Researcher: The target is the C-terminal (+)RNA virus helicase domain of polyprotein P1234 from Venezuelan equine encephalitis virus.

Target sequence: SISRRCTKSVTSVVSTLFYDKRMRTTNPKETKIVIDTTGSTKPKQDDLILTCFRGWVKQLQIDYKGNEIMTAAASQGLTRKGVYAVRYKVNENPLYAPTSEHVNVLLTRTEDRIVWKTLAGDPWIKILTAKYPGNFTATIEEWQAEHDA

Starting binder sequence: QTLAELDAELERLHEQISRLADDYIESGMSKEAAEEFFRKAMKVEKKQERVFRRFVRVFEAEEAAADADQ

Structure prediction before any mutation:
Amino acid sequence: SISRRCTKSVTSVVSTLFYDKRMRTTNPKETKIVIDTTGSTKPKQDDLILTCFRGWVKQLQIDYKGNEIMTAAASQGLTRKGVYAVRYKVNENPLYAPTSEHVNVLLTRTEDRIVWKTLAGDPWIKILTAKYPGNFTATIEEWQAEHDA
Amino acid sequence: QTLAELDAELERLHEQISRLADDYIESGMSKEAAEEFFRKAMKVEKKQERVFRRFVRVFEAEEAAADADQ
């Protein structure tokens, strides 16, 4: 399949995980997926806040007042400039497996910015970042420089 | 089973899969290590999924009861 939305970095990960390396993109952007396990990032005002478990939406509305907020499932078919995905707890592990359809949707809503705020020690993130290092921002300094510009 | 008890069980299962992931990464992530990791992790994931479905069921029942009290 051919995406017009997803960045090259997102396409590389998603194509491998879900599409047998056959997904391509016409979007020229190479913006990497930012992983935040320390809480050092903040969403931009126009970022769509996503989570996989509906039970956290009320708390997200408190923590990220002013942003558009929904579950990954509810976001199907939408396109946004930036996505800020939030995982609050370990109890959601089954929703965040790398082959999960929730993860596929969560990663593919953005045309550009994507931050994945998660837990220190998230087992799936550790594996993904070790396996696909070129598709993720490695340090907070790289993320900060991109956002300061 | 309460939400707190289900949450604690999910945290214990998370610790198991987290150790498996660490072992896999430390082993160098060979094809053989990947097969072993996924075999072991699938067993834990199946239990996680079953416990998580119970958590969701209880969570939604409590949410519905709270809404009825308003």
């Amino acid at each position: 399949s051919i995406s017009r939305r997803c960045t090259k970095s997102v396409t590389s990960v998603v194509s491998t995980l879900f599409y047998d390396k056959r997904m391509r993109t016409t979007n020229p952007k190479e913006t990497k997926i930012v992983i935040d396990t320390t809480g050092s990032t903040k969403p931009k005002q126009d970022d769509l806040i996503l989570t996989c478990f509906r039970g956290w939406v009320k708390q997200l509305q408190i923590d990220y007042k002013g942003n558009e907020i929904m579950t990954a499932a509810a976001s199907q078919g939408l396109t946004r400039k930036g996505v800020y995905a939030v995982r609050y707890k370990v109890n959601e592990n089954p929703l965040y497996a790398p082959t999960s359809e929730h993860v596929n949707v969560l990663l593919t809503r953005t045309e550009d910015r994507i931050v994945w705020k998660t837990l220190a020690g998230d087992p799936w993130i550790k594996i993904l970042t070790a396996k696909y290092p070129g598709n993720f921002t490695a340090t907070i300094e790289e993320w900060q420089a991109e956002h300061d510009a | 089973q309460t939400l707190a008890e289900l949450d604690a069980e999910l945290e214990r299962l998370h610790e198991q899969i987290s150790r498996l992931a660490d072992d896999y990464i430390e082993s160098g992530m060979s094809k053989e290590a990947a097969e072993e990791f996924f075999r072991k992790a699938m067993k834990v994931e199946k239990k996680q999924e079953r416990v998580f479905r119970r958590f969701v069921r209880v969570f939604e029942a409590e949410e519905a009861a709270a809404d009825a009290d308003q």

Modeller: All structures and binding outcomes here are computed, and none is measured.

Researcher: The first round is D7->E/Q48->N. Binder D7 hydrogen-bonds to target N91, and Q48 rests against target P94. With these mutations, how would the binder fare against the starting design?

Modeller: Likely better, so this becomes the parent. E7 forms a salt bridge with target K89, while N48 stays against P94, and binder F37 loses target W124. Glutamate's extra reach may help, but neither mutation is tested alone.

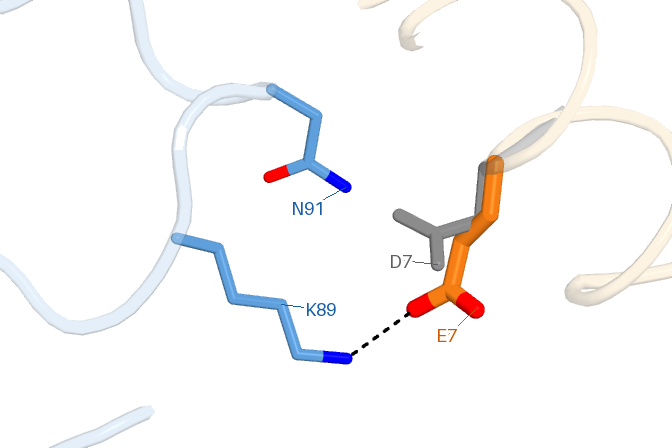
D7->E near target K89 and N91, with the old side chain gray, the new one orange and target residues blue. Dashes in these pictures mark polar contacts in a single prediction; the text follows the consensus of the predictions, so the two can differ.

Researcher: Binder H14 touches target V90 and P123 and hydrogen-bonds to N93. Does H14->Y weaken binding?

Modeller: No, predicted binding is stronger, and the mutation is kept. Y14 lies against target V90, N93, P123 and now L119. The larger ring probably covers this mostly nonpolar patch well enough to outweigh the lost hydrogen bond.

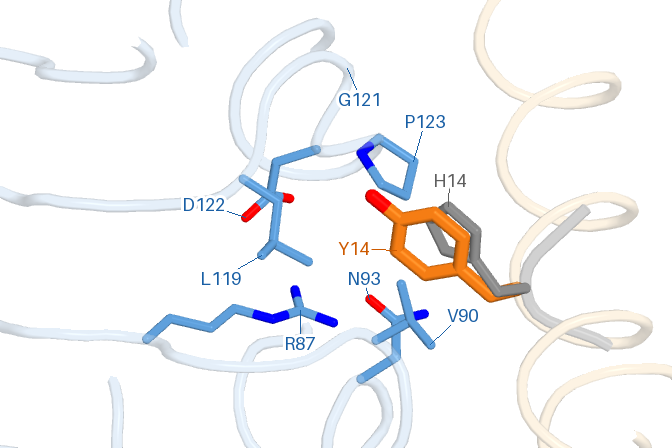
H14->Y among target V90, N93, L119 and P123.

Researcher: Binder L10 sits against target N91. Is binding worse or better with L10->A?

Modeller: Far worse in the prediction, so the parent stays. No reliable bound arrangement emerges. Alanine may be too small to cover N91 or support the binder's helices there.

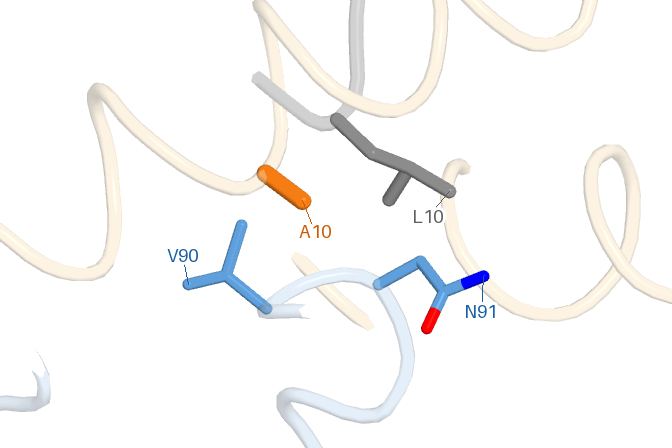
L10->A beside target V90 and N91.

Researcher: Were that same leucine against target N91 changed by L10->S, how would the binder compare with the parent?

Modeller: Likely far worse, again without a dependable placement, and L10 stays. Serine is small like alanine, and also polar and less suited to a helix. Both results suggest a need for leucine's nonpolar bulk.

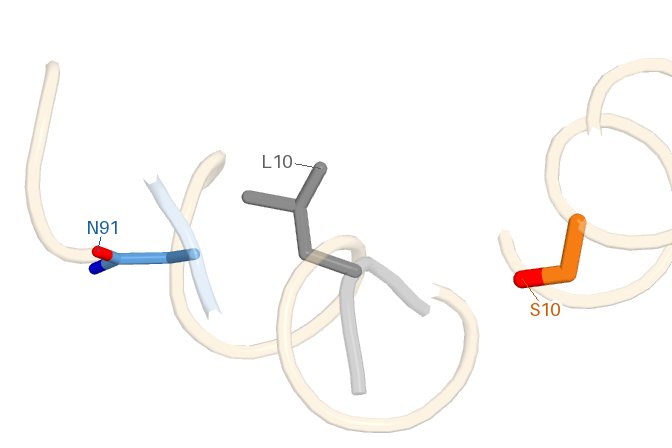
L10->S overlaid on the parent's pose, near target N91.

Researcher: Binder F55 contacts target F53 and N91. Does F55->W make a weaker binder?

Modeller: No, a stronger one is predicted, and it becomes the parent. W55 keeps those contacts and adds target W56. The broader indole ring seems to span more of this aromatic surface.

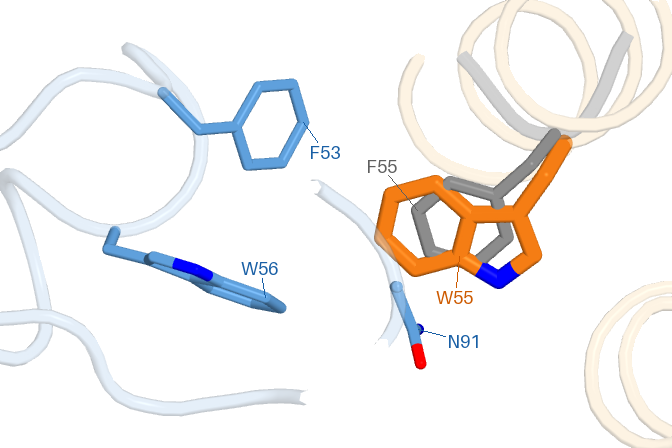
F55->W beside target F53, W56 and N91.

Researcher: Binder I17 touches target P123 and W124, while F52 meets target F53, N91, E92 and L95. Is binding worse or better with I17->M/F52->W?

Modeller: Predicted binding is far worse, so neither is kept. The binder cannot be placed with confidence. Tryptophan might crowd an already snug site, or flexible methionine might fit less well than isoleucine; their effects cannot be separated.

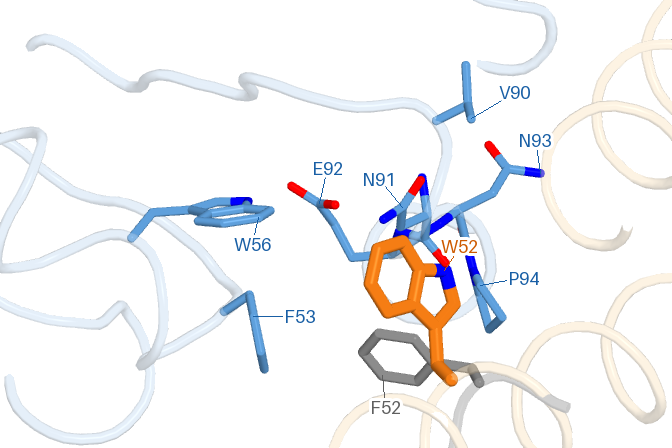
F52->W overlaid on the parent's pose, near target F53, N91, E92 and P94.

Researcher: Binder F59 lies across target F53, G55 and W56. How would F59->L fare against the parent?

Modeller: Likely far worse, and F59 stays. L59 finds no lasting contact, the binder shifts, and its D67 loses a salt bridge to target K58. The flat aromatic ring probably holds this end of the helix in place.

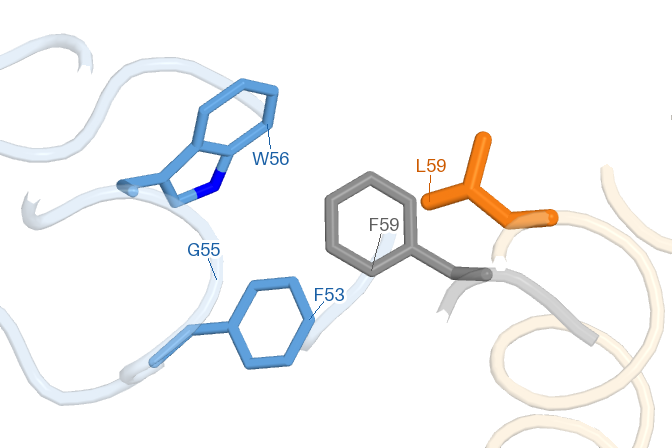
F59->L beside target F53, G55 and W56.

Researcher: Binder E49 only grazes target P94. Does E49->R weaken binding?

Modeller: No, modelled binding is about the same, and the parent stays. R49 rests more fully against P94, but proline offers no charged partner, which may be why reversing the charge matters little.

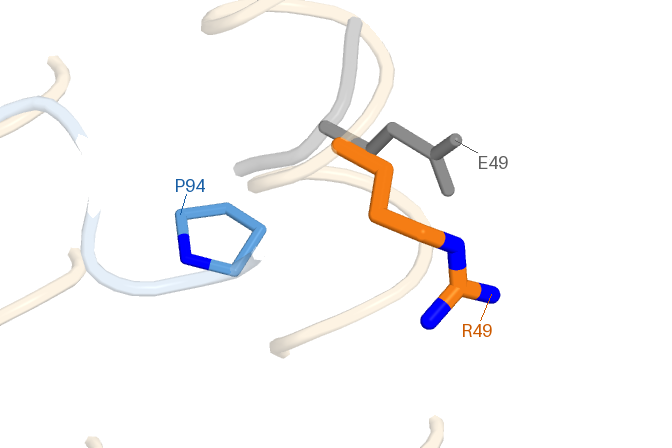
E49->R next to target P94.

Researcher: Binder Y14 covers target V90, N93, L119 and P123. Is binding worse or better with the reversal Y14->H?

Modeller: Worse, by prediction, so Y14 stays. Histidine recovers the hydrogen bond to N93 but gives up L119, and binder F52 loses target E92. Coverage appears to be worth more here than that bond.

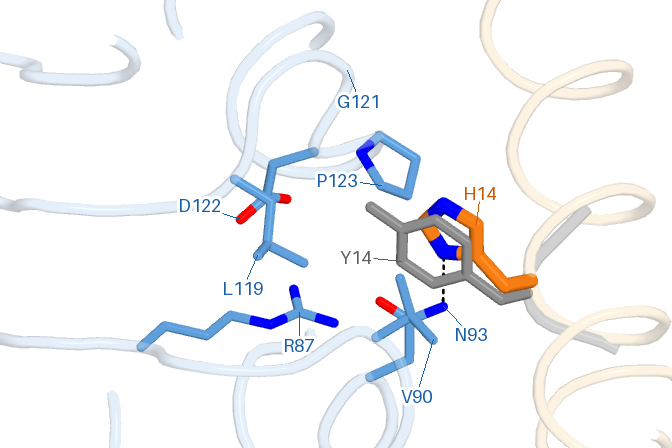
Y14->H among target V90, N93, L119 and P123.

Researcher: Binder I17 contacts target P123 and W124, and binder E45 also leans on W124. How would I17->L/E45->L compare with the parent?

Modeller: Likely on par, and neither is adopted. L17 keeps the same partners, and L45 touches target P94 as well as W124. Binder Y14 gains contact with target G121 and hydrogen bonds to the backbone of A120 and D122. These added contacts do not explain the unchanged outcome.

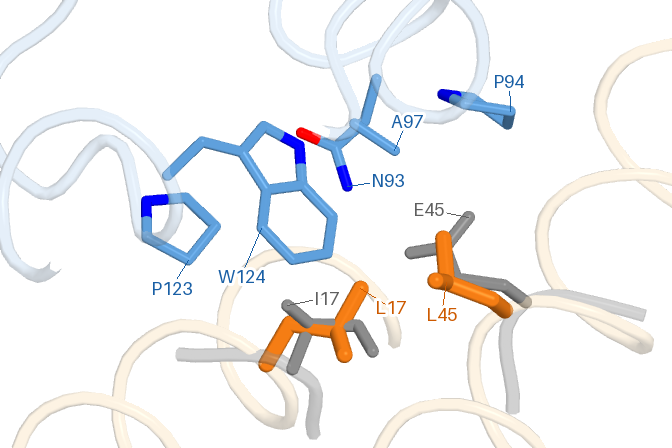
I17->L/E45->L near target P94, P123 and W124.

Researcher: Binder W55 spans target F53, W56 and N91. Does W55->T weaken binding?

Modeller: Yes, it is predicted to be far weaker, so W55 stays. T55 has no stable contact, binder F59 loses target F53 and W56, and binder D67 loses its bridge to target K58. The large ring seems to support neighbouring contacts as well as its own.

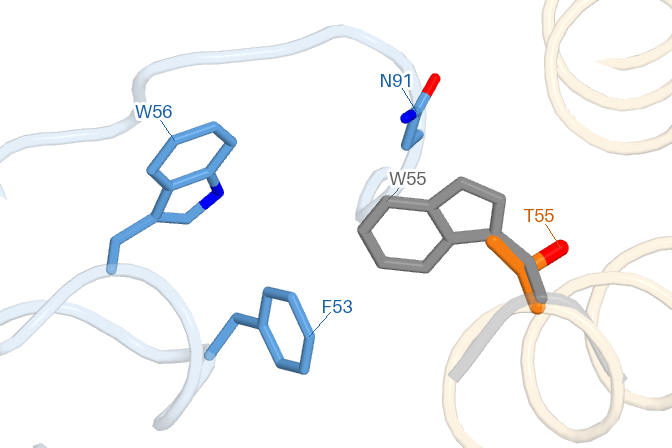
W55->T beside target F53, W56 and N91.

Researcher: Binder D22 forms a salt bridge with target K126, and E45 rests on target W124. Is binding worse or better with D22->S/E45->Q?

Modeller: Better in the prediction, and both enter the parent. S22 has no persistent contact, while Q45 touches target P94 and hydrogen-bonds to its backbone. Glutamine's amide can donate to a backbone carbonyl, which charged glutamate cannot. That is a plausible reason, though S22 may also contribute.

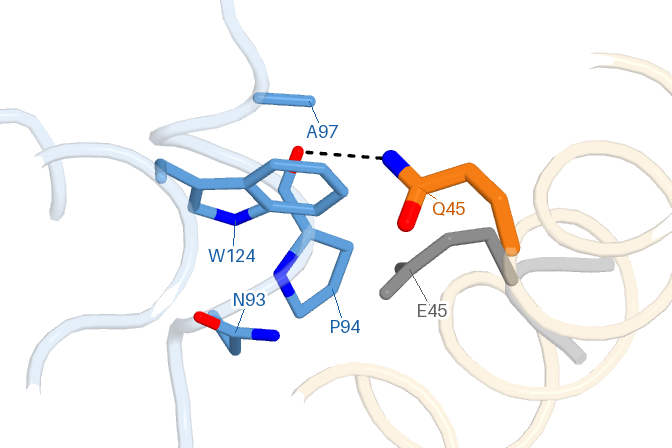
E45->Q near target N93, P94, A97 and W124.

Researcher: Binder L10 meets target N91, and M29, in the binder's loop, touches target A130 and K131. How would a binder carrying L10->H/M29->H fare?

Modeller: Likely far worse than the parent, which stays. There is no trustworthy pose to read contacts from. Losing L10 fits the earlier results at that position, but a polar ring in place of M29 could also hurt.

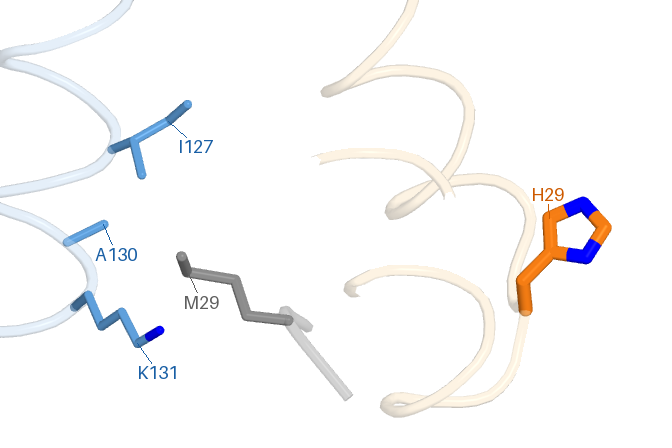
M29->H overlaid on the parent's pose, near target I127, A130 and K131.

Researcher: Binder Y14 still lies on target V90, N93, L119 and P123. Does Y14->T weaken binding?

Modeller: Yes, weaker binding is expected, and Y14 stays. T14 keeps the other partners but misses L119, and binder A21 loses target P123. Binder S18 and S22 gain hydrogen bonds to target K126, apparently too little to replace tyrosine's reach.

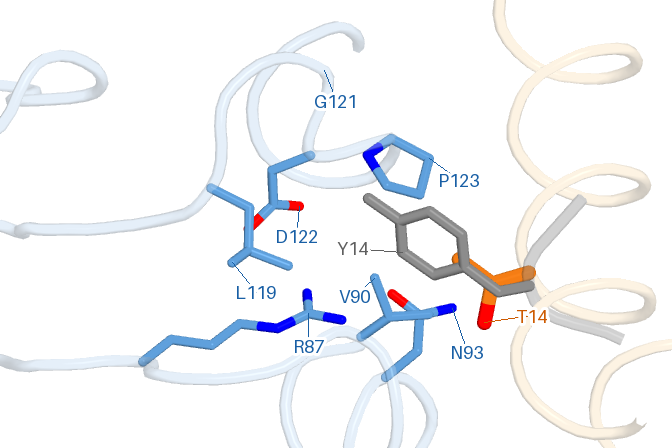
Y14->T among target V90, N93, L119 and P123.

Researcher: In this parent, binder E49 rests against target P94. Is binding worse or better with E49->A?

Modeller: Neither; predicted binding is about the same, and E49 stays. A49 only brushes P94, while binder Q45 gains target W124. With arginine also tolerated, this side chain probably contributes little.

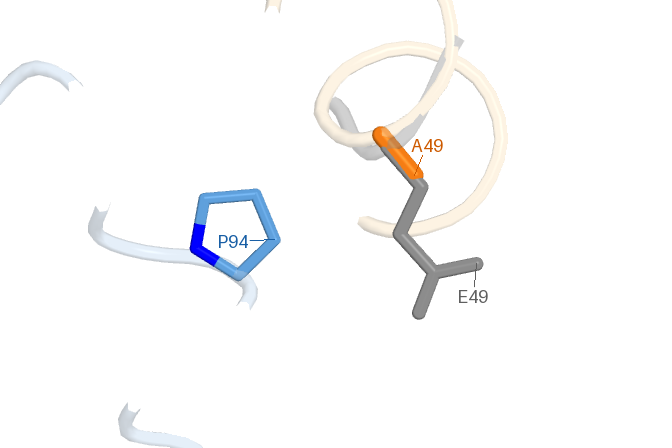
E49->A next to target P94.

Researcher: Binder F37 touches target I127, and E60 forms a salt bridge with target R54. How would F37->L/E60->L compare with the parent?

Modeller: Likely worse, so both are dropped. L37 has no consistent contact, and L60 hardly reaches R54. Binder Y24, F38 and M42 gain target A130, I127 and W124 respectively, but binder I25 loses I127, and both I25 and M29 lose A130. The cost could lie in this repacking, the missing charge pair, or both.

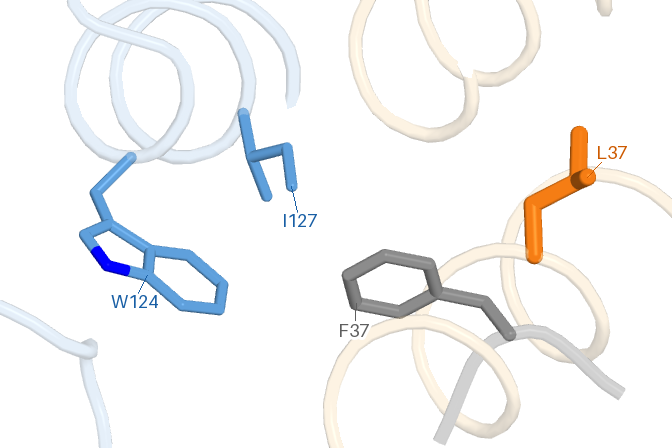
F37->L near target W124 and I127.

Researcher: Binder E11 just skims target V90, while W55 covers target F53, W56 and N91. Does E11->I/W55->Y weaken binding?

Modeller: Yes, modelled binding is far weaker, and the parent stays. I11 settles against V90. Y55 keeps F53 and N91, adding a hydrogen bond to the latter, but loses W56. That loss fits the other variants at position 55, although I11 may share the blame.

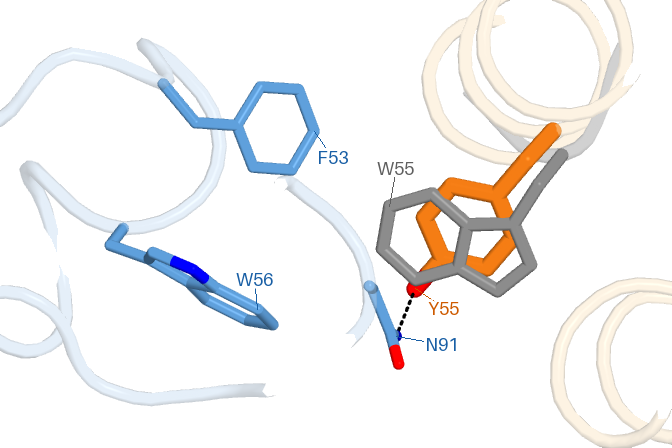
W55->Y beside target F53, W56 and N91.

Researcher: Binder Y14 contacts target V90, N93, L119 and P123, and V56 touches target F53. Is binding worse or better with Y14->H/V56->N?

Modeller: Worse, as computed, so neither is kept. H14 retains only V90 and P123, while N56 still meets F53. Histidine alone is already unfavourable in an earlier parent, so this says little about asparagine.

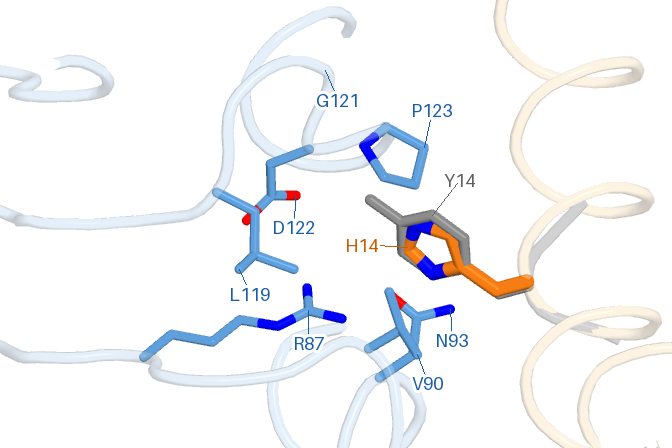
Y14->H near target V90, N93, L119 and P123.

Researcher: Binder Q45 and N48 both touch target P94, with Q45 hydrogen-bonded to its backbone. How would Q45->E/N48->F fare against the parent?

Modeller: Likely far worse, and the parent stays. E45 returns to target W124 without the backbone bond, and F48 lies on target N93 and P94, while binder F52 loses P94. Binder E11 gains target V90, and S22 hydrogen-bonds to target K126. The missing amide, crowding by the new ring, or both may be responsible.

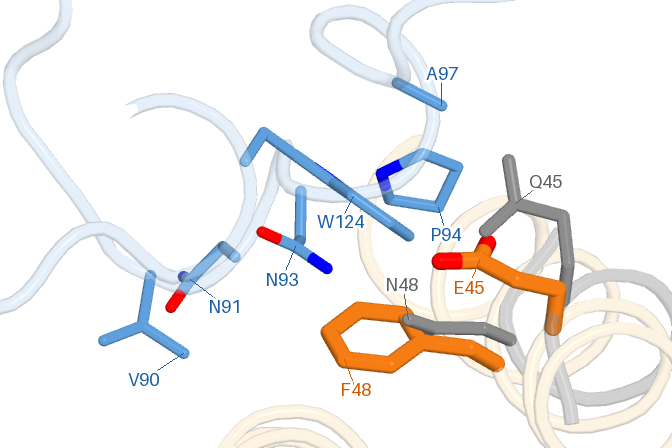
Q45->E/N48->F near target N93, P94 and W124.

Researcher: Which design is best overall?

Modeller: The one carrying D7->E/H14->Y/D22->S/E45->Q/Q48->N/F55->W. It is predicted to bind far better than the start, with a confidently modelled interface.

Its sequence is: QTLAELEAELERLYEQISRLASDYIESGMSKEAAEEFFRKAMKVQKKNERVFRRWVRVFEAEEAAADADQ

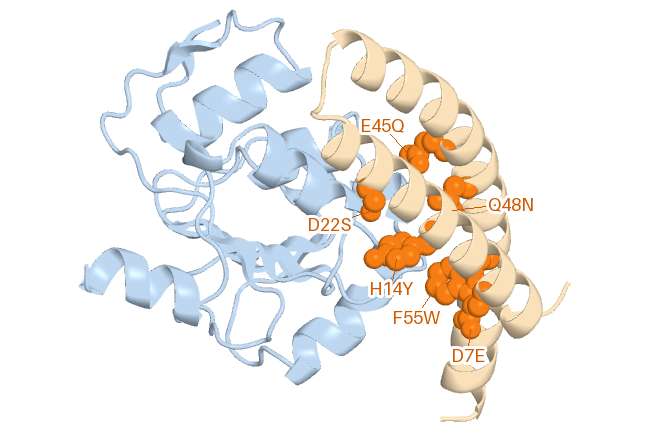
The final complex, with the target pale blue, the binder pale orange and side chains that differ from the start as orange spheres.

Researcher: What does this target want from a binder?

Modeller: The predictions favour broad aromatic coverage: tryptophan at binder position 55 and phenylalanine at 59 against target F53 and W56, and tyrosine at 14 reaching target L119. They also favour leucine at 10 against target N91. Smaller side chains at these positions fare worse, even when they offer a hydrogen bond.

Paired mutations give less certain support for binder F52 beside target F53, isoleucine or leucine at 17 on target P123 and W124, and F37 on target I127. The same goes for the amides of binder Q45 and N48 by target P94, and binder E60 opposite target R54. Position 49 tolerates changes in size and charge. The predictions argue most clearly against trimming the large nonpolar side chains at 10, 14, 55 and 59, and more tentatively against adding bulk at 48 or 52.